# A nanobody against a DUF4351 protein

The binder covers a largely helical surface of a DUF4351 domain-containing protein from *Iningainema tapete*, where hydrophobic side chains lie among charged ones. The sequence shown may be one domain of that protein.

Target: MFQDIIEEGRKLEATIIVLRVATHRFGTFDSNLELRIRELTTAQLEDFNEALFVDFSYTADLAAWLEEHGN

Starting nanobody: EVQLQASGGGLVQPGGSLRLSCAASGITGDILGMSWYRQAPGKQREVVATIISNGKPLYQDSVEGRFTISRDMAKNTVYLQMNSLKPEDTAVYFCNALVLDGSLEDYWGQGTQVTVSS

This is the structural model for those sequences.
């Protein structure tokens, strides 16, 4: 119970930061992409965040990553 | 005010090594990542390596195994050890810090030229 609440809080915090960084680097993107990011698991979100720093050059890279590695 | 000071560039022969340094001062927020970018003439600027807030180093495929990024937390300084340099590594190298302090800001240092040539 308590560990589940901590994990949910960590995921929410990570999701907020990832969305802020993605918006900062690529501007506003559509709500479908945002929903896809919000549904990532904690592990997927960490991998996505790393890709934001070293792999993505364009908004299309973000969408492609979600198609390849998202749910 | 935030300042990033990059240094360590130069002229080396293929196979040589260089170590770049980037000292950050004036940062009052959380550093989400510090990165090295490079830009060759006529090309777009590209990320080379990043060290993210948890200390994990990340590399562009073309430099992995040859370059090592590291950070001195006490000095807010990031280093790029560049080994086995190739002519295609020739570029101006820029350091960057992505900082969260109420809002997200990218801070950029001045470029330092790296030239790999006979």
């Amino acid at each position: 119970m308590f560990q589940d609440i901590i994990e949910e809080g960590r995921k929410l915090e990570a999701t907020i930061i990832v969305l802020r960084v993605a918006t900062h680097r690529f501007g506003t993107f559509d709500s479908n992409l945002e929903l896809r990011i919000r549904e990532l698991t904690t592990a997927q979100l960490e991998d996505f965040n790393e890709a934001l720093f070293v792999d993505f050059s364009y908004t299309a890279d973000l969408a492609a990553w979600l198609e390849e590695h998202g749910n | 005010e935030v300042q990033l000071q990059a240094s360590g560039g130069g002229l080396v022969q293929p196979g040589g090594s260089l170590r770049l340094s980037c000292a950050a001062s004036g940062i009052t927020g959380d550093i989400l990542g510090m990165s090295w970018y490079r830009q060759a003439p006529g090309k777009q600027r590209e990320v080379v390596a990043t060290i993210i807030s948890n200390g994990k180093p990340l590399y562009q495929d073309s430099v992995e195994g040859r370059f090592t990024i590291s950070r001195d937390m006490a000095k807010n300084t990031v280093y790029l050890q560049m080994n086995s340099l190739k002519p295609e590594d020739t570029a101006v190298y820029f350091c960057n810090a992505l900082v969260l302090d109420g809002s997200l800001e990218d801070y950029w240092g001045q470029g330092t030229q790296v030239t790999v040539s006979s």

All structures and binding outcomes here are predictions from modelled interfaces, not measurements. Numbering runs sequentially along each chain, without an antibody scheme. Every mutation is in the binder, and each variant is compared with the template, the best design so far.

## CDR3 along the target helix

Binder Leu104 rests against the target's Arg20, Val21 and His24. Does changing leucine 104 to aspartate make predicted binding stronger or weaker? Much weaker. The variant has no reliable pose, probably because a carboxylate is costly to bury beside a valine, even with an arginine nearby.

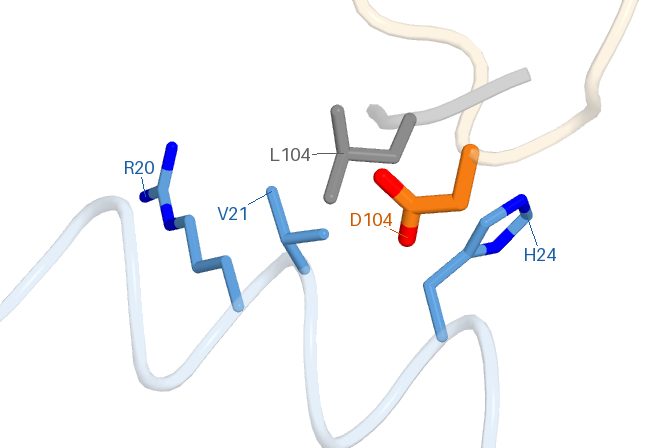
Leucine 104 to aspartate, laid onto the template's pose near target Arg20, Val21 and His24, with the old side chain gray, the new one orange and the target blue. Only one of the repeated predictions is pictured each time, with dashes for its possible hydrogen bonds; the text follows the consensus of the predictions, so the two can differ.

Binder Leu100 only grazes target Arg20. How does leucine 100 to valine rate for predicted binding? Harmful, most likely. No dependable pose emerges, and so light a contact does not explain the loss.

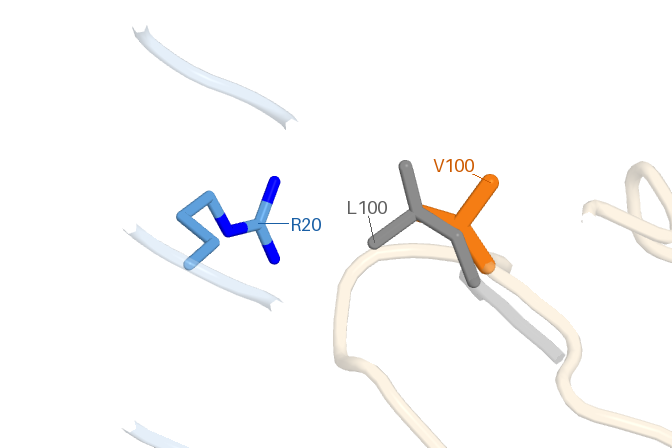
Leucine 100 to valine, with target Arg20.

## CDR1 and the neighboring loops

In CDR1, Asp30 has no lasting target contact, while Leu32 brushes the target's Ile17, Val21 and Phe53. Do aspartate 30 to threonine and leucine 32 to tyrosine together hurt or help? They hurt predicted binding. The pose is uncertain, and neither mutation can be blamed individually.

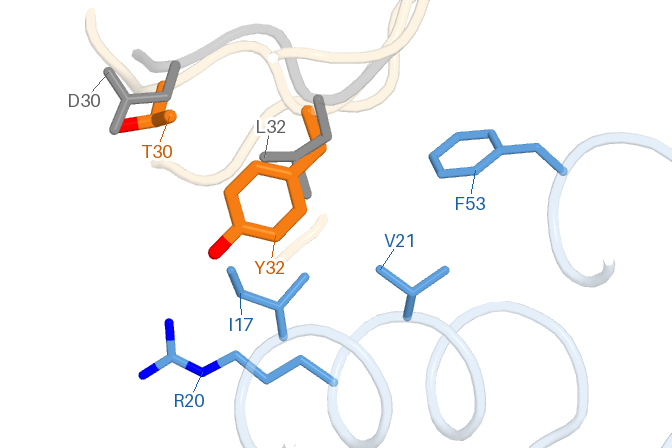
Leucine 32 to tyrosine and aspartate 30 to threonine, with target Ile17, Arg20, Val21 and Phe53.

Binder Ile52, in CDR2, lies against target Phe53, and Leu104 against target Arg20, Val21 and His24. Is predicted binding gained or reduced with isoleucine 52 to leucine and leucine 104 to valine? Gained, and both mutations enter the template. Both positions keep their partners, and Val104 adds a backbone hydrogen bond to target His24. Binder Leu32 now settles against target Ile17, and Leu98 against target Arg25. The shorter valine may let CDR3 sit closer, though the two mutations share the credit.

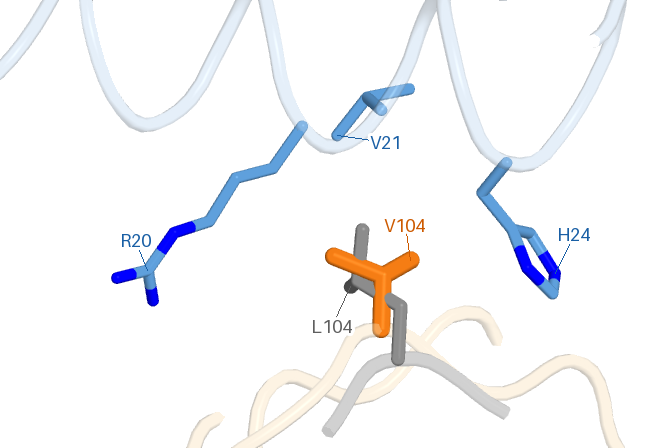
Leucine 104 to valine, with target Arg20, Val21 and His24.

Binder Leu32 now contacts target Ile17, while Ser103 has no steady partner. Should a variant with leucine 32 to tyrosine and serine 103 to aspartate bind worse than the template? No, it is predicted to bind better, and both mutations are kept. Tyr32 spans the target's Phe2, Ile17, Val21, Asn49 and Phe53 and hydrogen-bonds to Asn49, whereas Asp103 only skims target Arg20. Elsewhere, binder Val47 meets target Phe53, Thr50 hydrogen-bonds to that residue's backbone, and Asn96 to target Arg25. The ring plausibly fills a hydrophobic hollow, but its earlier showing alongside Thr30 suggests that context matters.

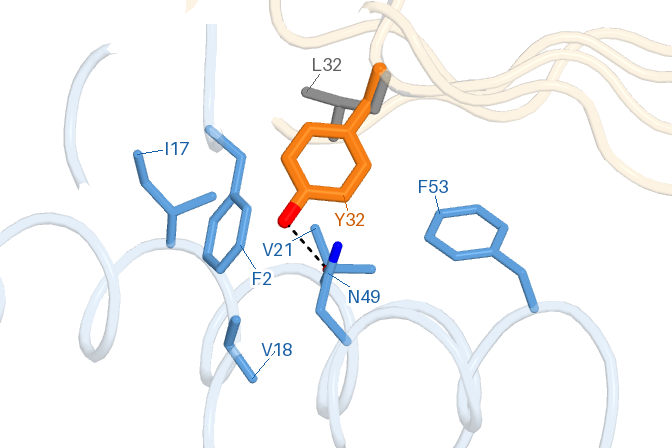
Leucine 32 to tyrosine, with target Phe2, Ile17, Val21, Asn49 and Phe53.

With binder Tyr32 in that hollow, does tyrosine 32 to tryptophan make predicted binding stronger or weaker? Weaker. Trp32 keeps the hydrogen bond to target Asn49 and reaches Met1, but loses Val21. Binder Ser53 and Leu100 gain contacts, while Thr50 loses its hydrogen bond. The larger ring probably seats less well.

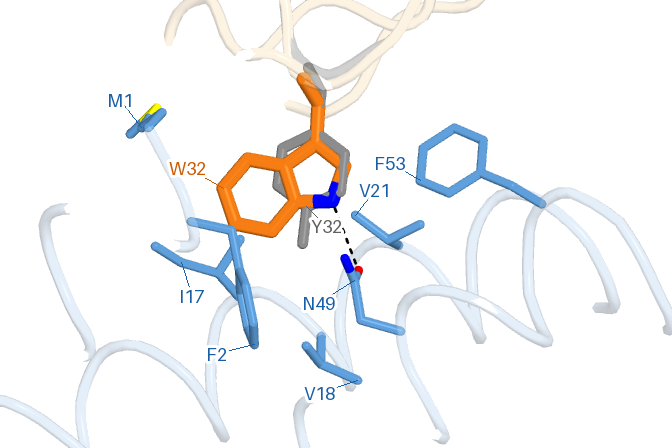
Tyrosine 32 to tryptophan, with target Met1, Phe2, Ile17, Val21, Asn49 and Phe53.

Binder Gly102 hydrogen-bonds through its backbone to target Arg20. How does glycine 102 to serine rate for predicted binding? Neutral, most likely, so the template stands. The bond survives, presumably because it needs no particular side chain. Binder Asp101 adds a backbone bond to the same arginine, while Thr50 loses its bond to target Phe53.

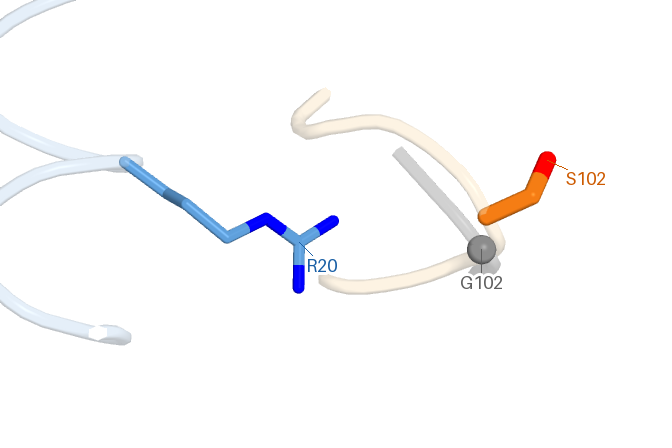
Glycine 102 to serine, with target Arg20.

## Around target Phe53 and Val54

Binder Leu58 covers the target's Glu50 and Val54, and Gly102 bonds to target Arg20. Do leucine 58 to tryptophan and glycine 102 to glutamine hurt or help? They hurt predicted binding badly, leaving no trustworthy pose. Both add bulk, and this variant alone cannot separate their effects.

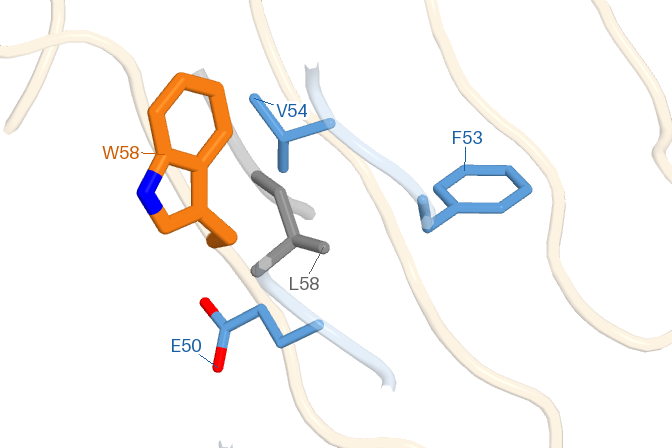
Leucine 58 to tryptophan, with target Glu50, Phe53 and Val54.

Binder Tyr32 stretches from target Phe2 to Phe53 and bonds to Asn49. Is predicted binding gained or reduced with tyrosine 32 to serine? Greatly reduced. Ser32 just brushes target Phe53, binder Val47 loses that residue, and Leu98 loses target Arg25. A hydroxyl without the ring apparently cannot fill the hollow or reach its polar partner.

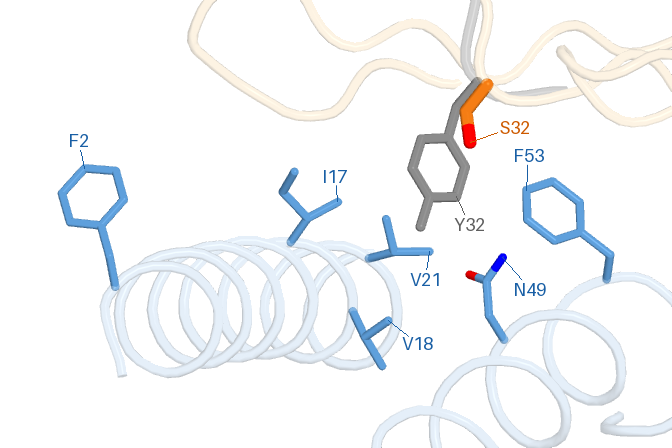
Tyrosine 32 to serine, with target Phe2, Ile17, Val21, Asn49 and Phe53.

Binder Tyr32 and Leu52 both press on target Phe53. Should tyrosine 32 to tryptophan with leucine 52 to phenylalanine bind worse than the template? Yes, the prediction is far worse, with no settled pose. Trp32 alone costs less, so a second enlarged side chain may overcrowd this patch.

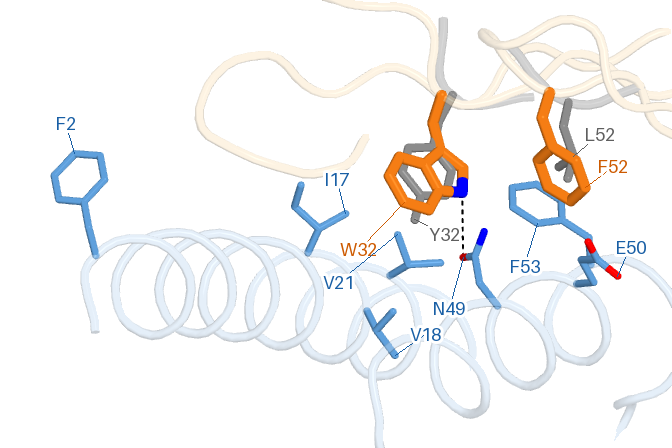
Tyrosine 32 to tryptophan and leucine 52 to phenylalanine, with target Ile17, Asn49, Glu50 and Phe53.

Binder Tyr32 fills its hollow, and Val104 lies along target Arg20, Val21 and His24. Do tyrosine 32 to leucine and valine 104 to leucine make predicted binding stronger or weaker? Weaker. Leu32 only skims target Ile17, Val21 and Phe53, and the hydrogen bonds to target Asn49, from position 104 to His24, and from binder Asn96 to Arg25 disappear. Since Leu52 and Asp103 remain, at least one of the reverted residues evidently contributes.

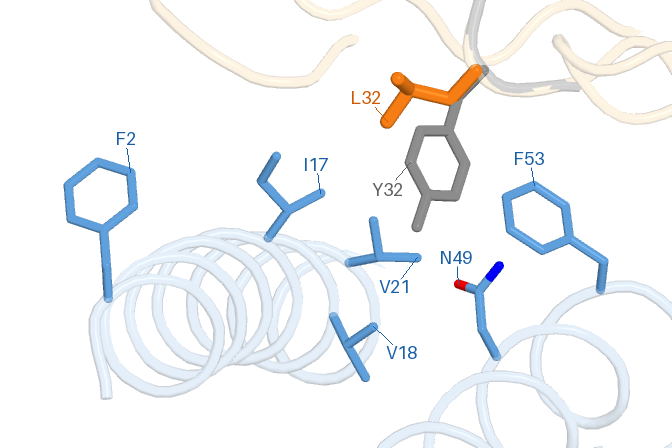
Tyrosine 32 to leucine, with target Phe2, Ile17, Val21, Asn49 and Phe53.

## The polar rim and the adjoining core

Binder Asp106 forms a salt bridge with target Arg25 and a hydrogen bond with His24. How does aspartate 106 to glutamine rate for predicted binding? Very harmful, most likely. No convincing pose remains. Glutamine can hydrogen-bond, but it is longer and lacks the negative charge that probably anchors this end of CDR3.

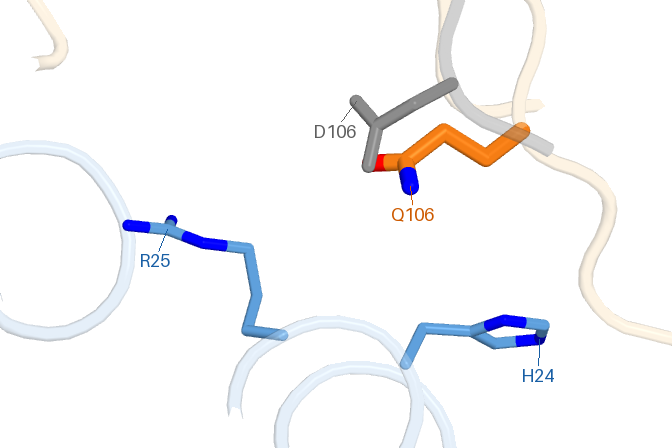
Aspartate 106 to glutamine, with target His24 and Arg25.

Binder Asp30 now rests on target Met1, with Tyr32 in the hollow nearby. Do aspartate 30 to lysine and tyrosine 32 to lysine hurt or help? They hurt predicted binding severely. Lys30 finds no steady partner and Lys32 merely grazes target Phe53, although binder Asp106 gains a backbone bond to target His24. Losing the ring could be enough, as Ser32 suggests, but Lys30's share is unknown.

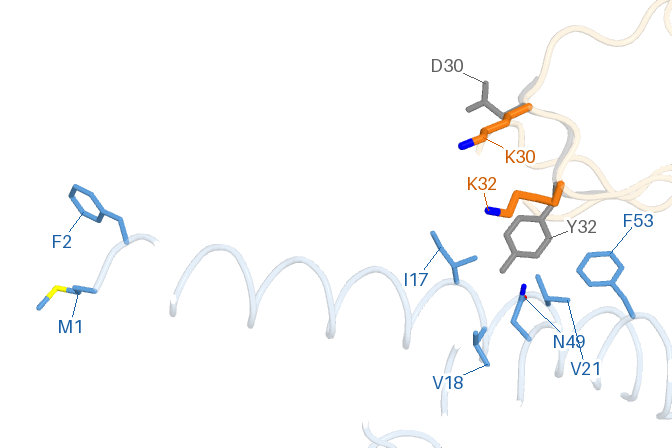
Tyrosine 32 to lysine and aspartate 30 to lysine, with target Met1, Phe2, Ile17, Asn49 and Phe53.

Binder Leu98 contacts the target's Val21, Arg25 and Phe53, and Gly102 bonds to Arg20. Is predicted binding gained or reduced with leucine 98 to isoleucine and glycine 102 to serine? Reduced. Ile98 loses target Val21, Ser102 only brushes Arg20, and binder Val47 and Thr50 lose packing and a hydrogen bond, respectively, at target Phe53. Ser102 alone is neutral, so isoleucine's branching near the backbone is the likelier cause.

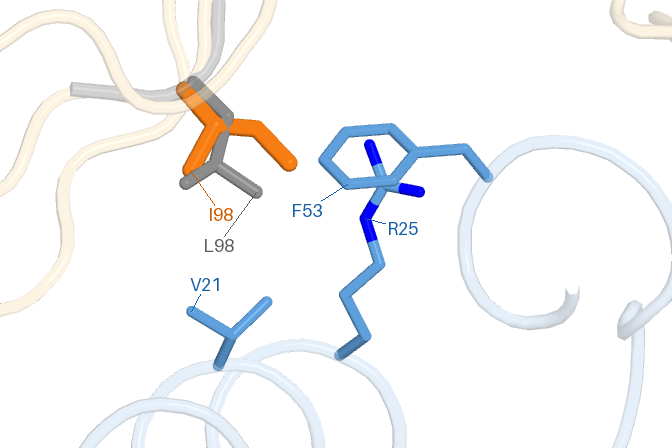
Leucine 98 to isoleucine, with target Val21, Arg25 and Phe53.

Binder Ser35 lightly touches target Phe53, as Glu105 does target His24. Should serine 35 to histidine with glutamate 105 to histidine bind worse than the template? Yes, far worse by prediction. His35 presses against Phe53 and His105 stays marginal, while binder Thr50 loses its hydrogen bond and Leu98 loses target Arg25. The ring at 35 may wedge the surfaces apart, though neither mutation is isolated.

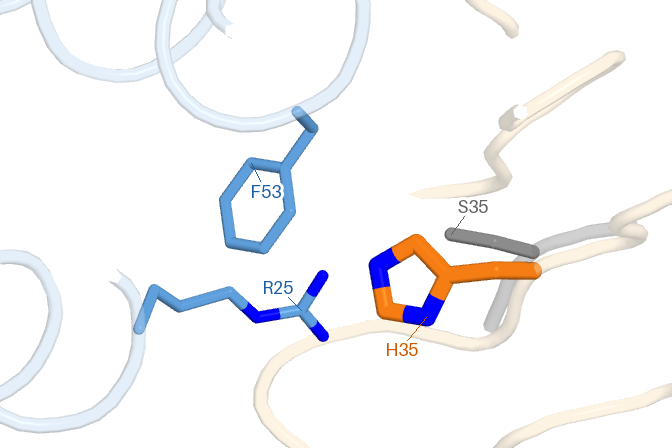
Serine 35 to histidine, with target Arg25 and Phe53.

Binder Asp30 lies on target Met1, and Glu105 skims target His24. Do aspartate 30 to asparagine and glutamate 105 to glutamine make predicted binding stronger or weaker? Neither; it is about equal, and the template stays. Both contacts persist, suggesting that these charges, which form no salt bridge to the target, matter little.

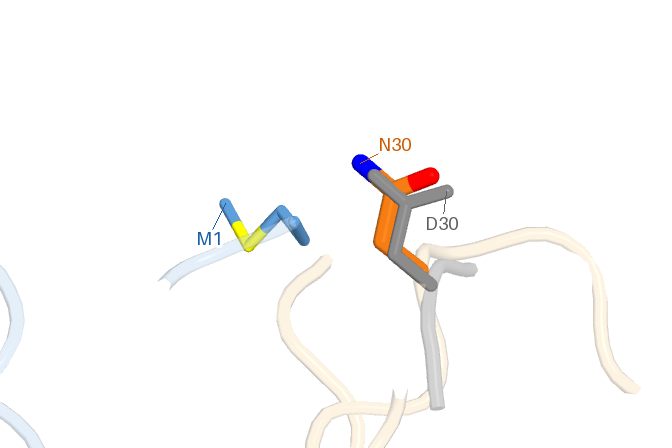
Aspartate 30 to asparagine, with target Met1.

## The CDR1 and CDR2 flanks

Binder Asp30 meets target Met1, and Ser35 sits at the edge of target Phe53. How do aspartate 30 to glycine and serine 35 to arginine rate for predicted binding? Very harmful, most likely, and no reliable pose forms. Arginine may be too large for the space, echoing His35, but glycine could also loosen CDR1.

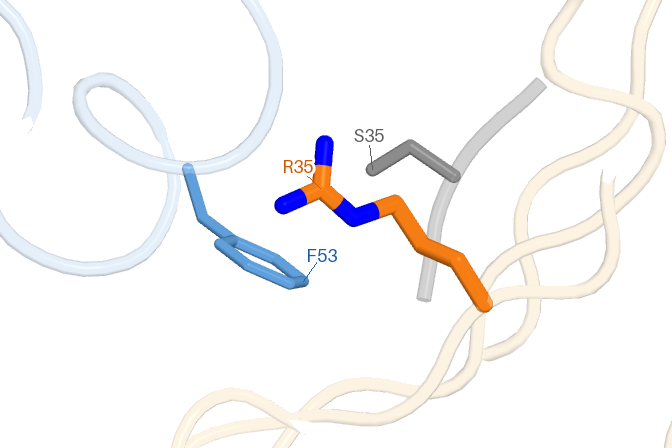
Serine 35 to arginine, with target Phe53.

Binder Leu58 lies across target Glu50 and Val54. Does leucine 58 to tryptophan, on its own, hurt or help? It hurts predicted binding greatly. The pose is again uncertain, probably because the indole does not fit against the helix. This mutation would suffice to explain the earlier loss alongside Gln102.

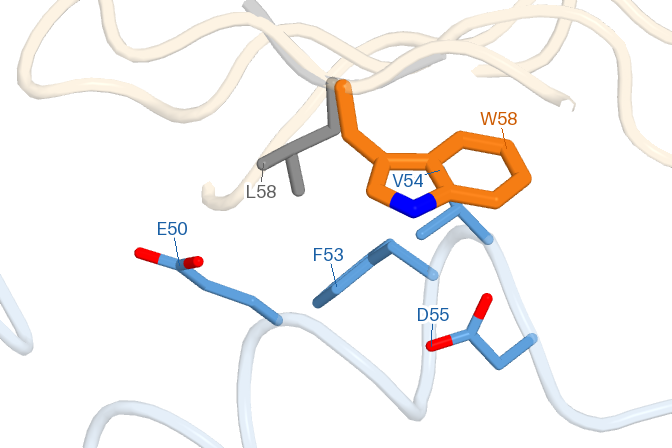
Leucine 58 to tryptophan, laid onto the template's pose near target Glu50, Phe53, Val54 and Asp55.

Binder Tyr59 makes only glancing contact with target Val54. Is predicted binding gained or reduced with tyrosine 59 to lysine? Gained, and this variant becomes the template. Lys59 touches Val54 just as lightly, while binder Val47 loses target Phe53, Thr50 loses its hydrogen bond, and Leu98 loses target Val21. The contacts do not explain the gain.

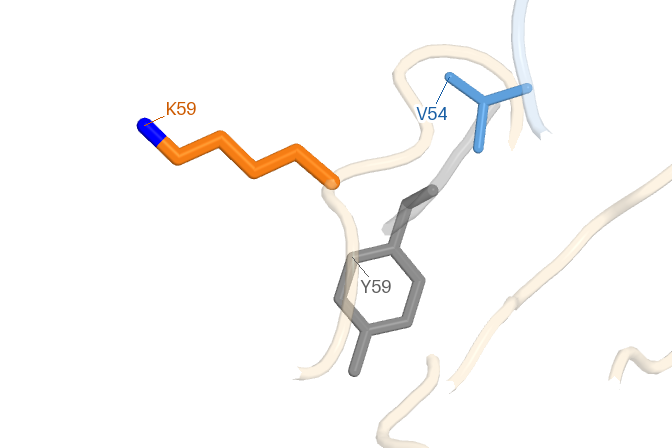
Tyrosine 59 to lysine, with target Val54.

## The interface as a whole

That variant is the best overall, carrying the mutations to Tyr32, Leu52, Lys59, Asp103 and Val104. It is predicted to bind far better than the starting nanobody, with a moderately confident interface.

Final nanobody: EVQLQASGGGLVQPGGSLRLSCAASGITGDIYGMSWYRQAPGKQREVVATILSNGKPLKQDSVEGRFTISRDMAKNTVYLQMNSLKPEDTAVYFCNALVLDGDVEDYWGQGTQVTVSS

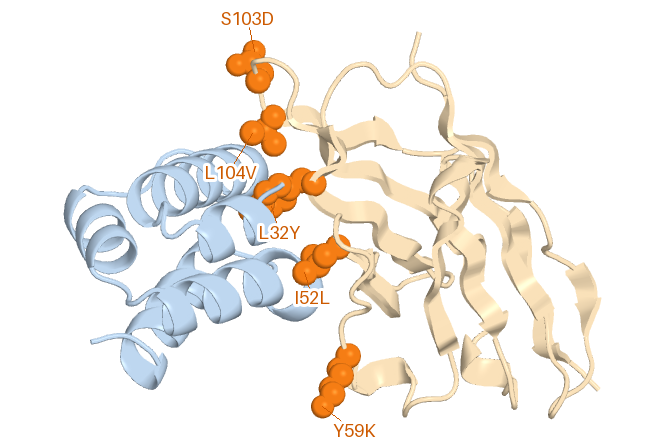
The final complex, with the target pale blue, the binder pale orange and side chains that differ from the start as orange spheres.

The predictions favor closely fitting hydrophobic side chains around target Phe53 and Val21. Binder position 32 does best with tyrosine, whose ring fills the hollow while its hydroxyl can reach target Asn49. Leucines suit binder positions 52, 58 and 98, and valine suits 104, although the gains at 52 and 104 are not separated.

At the rim, the models favor binder Asp106 against target His24 and Arg25. Binder Lys56 pairs with target Glu50 and Gln44 with target Tyr58, though neither is varied. Lysine is preferred to tyrosine at binder position 59 for unclear reasons, and mild changes are tolerated at 30, 102 and 105.

The predictions argue against tryptophan at binder position 58, a larger or much smaller residue at 32, valine at 100, aspartate at 104 and glutamine at 106. Extra bulk at 35 or 52 is also suspect, although that evidence comes only from paired mutations.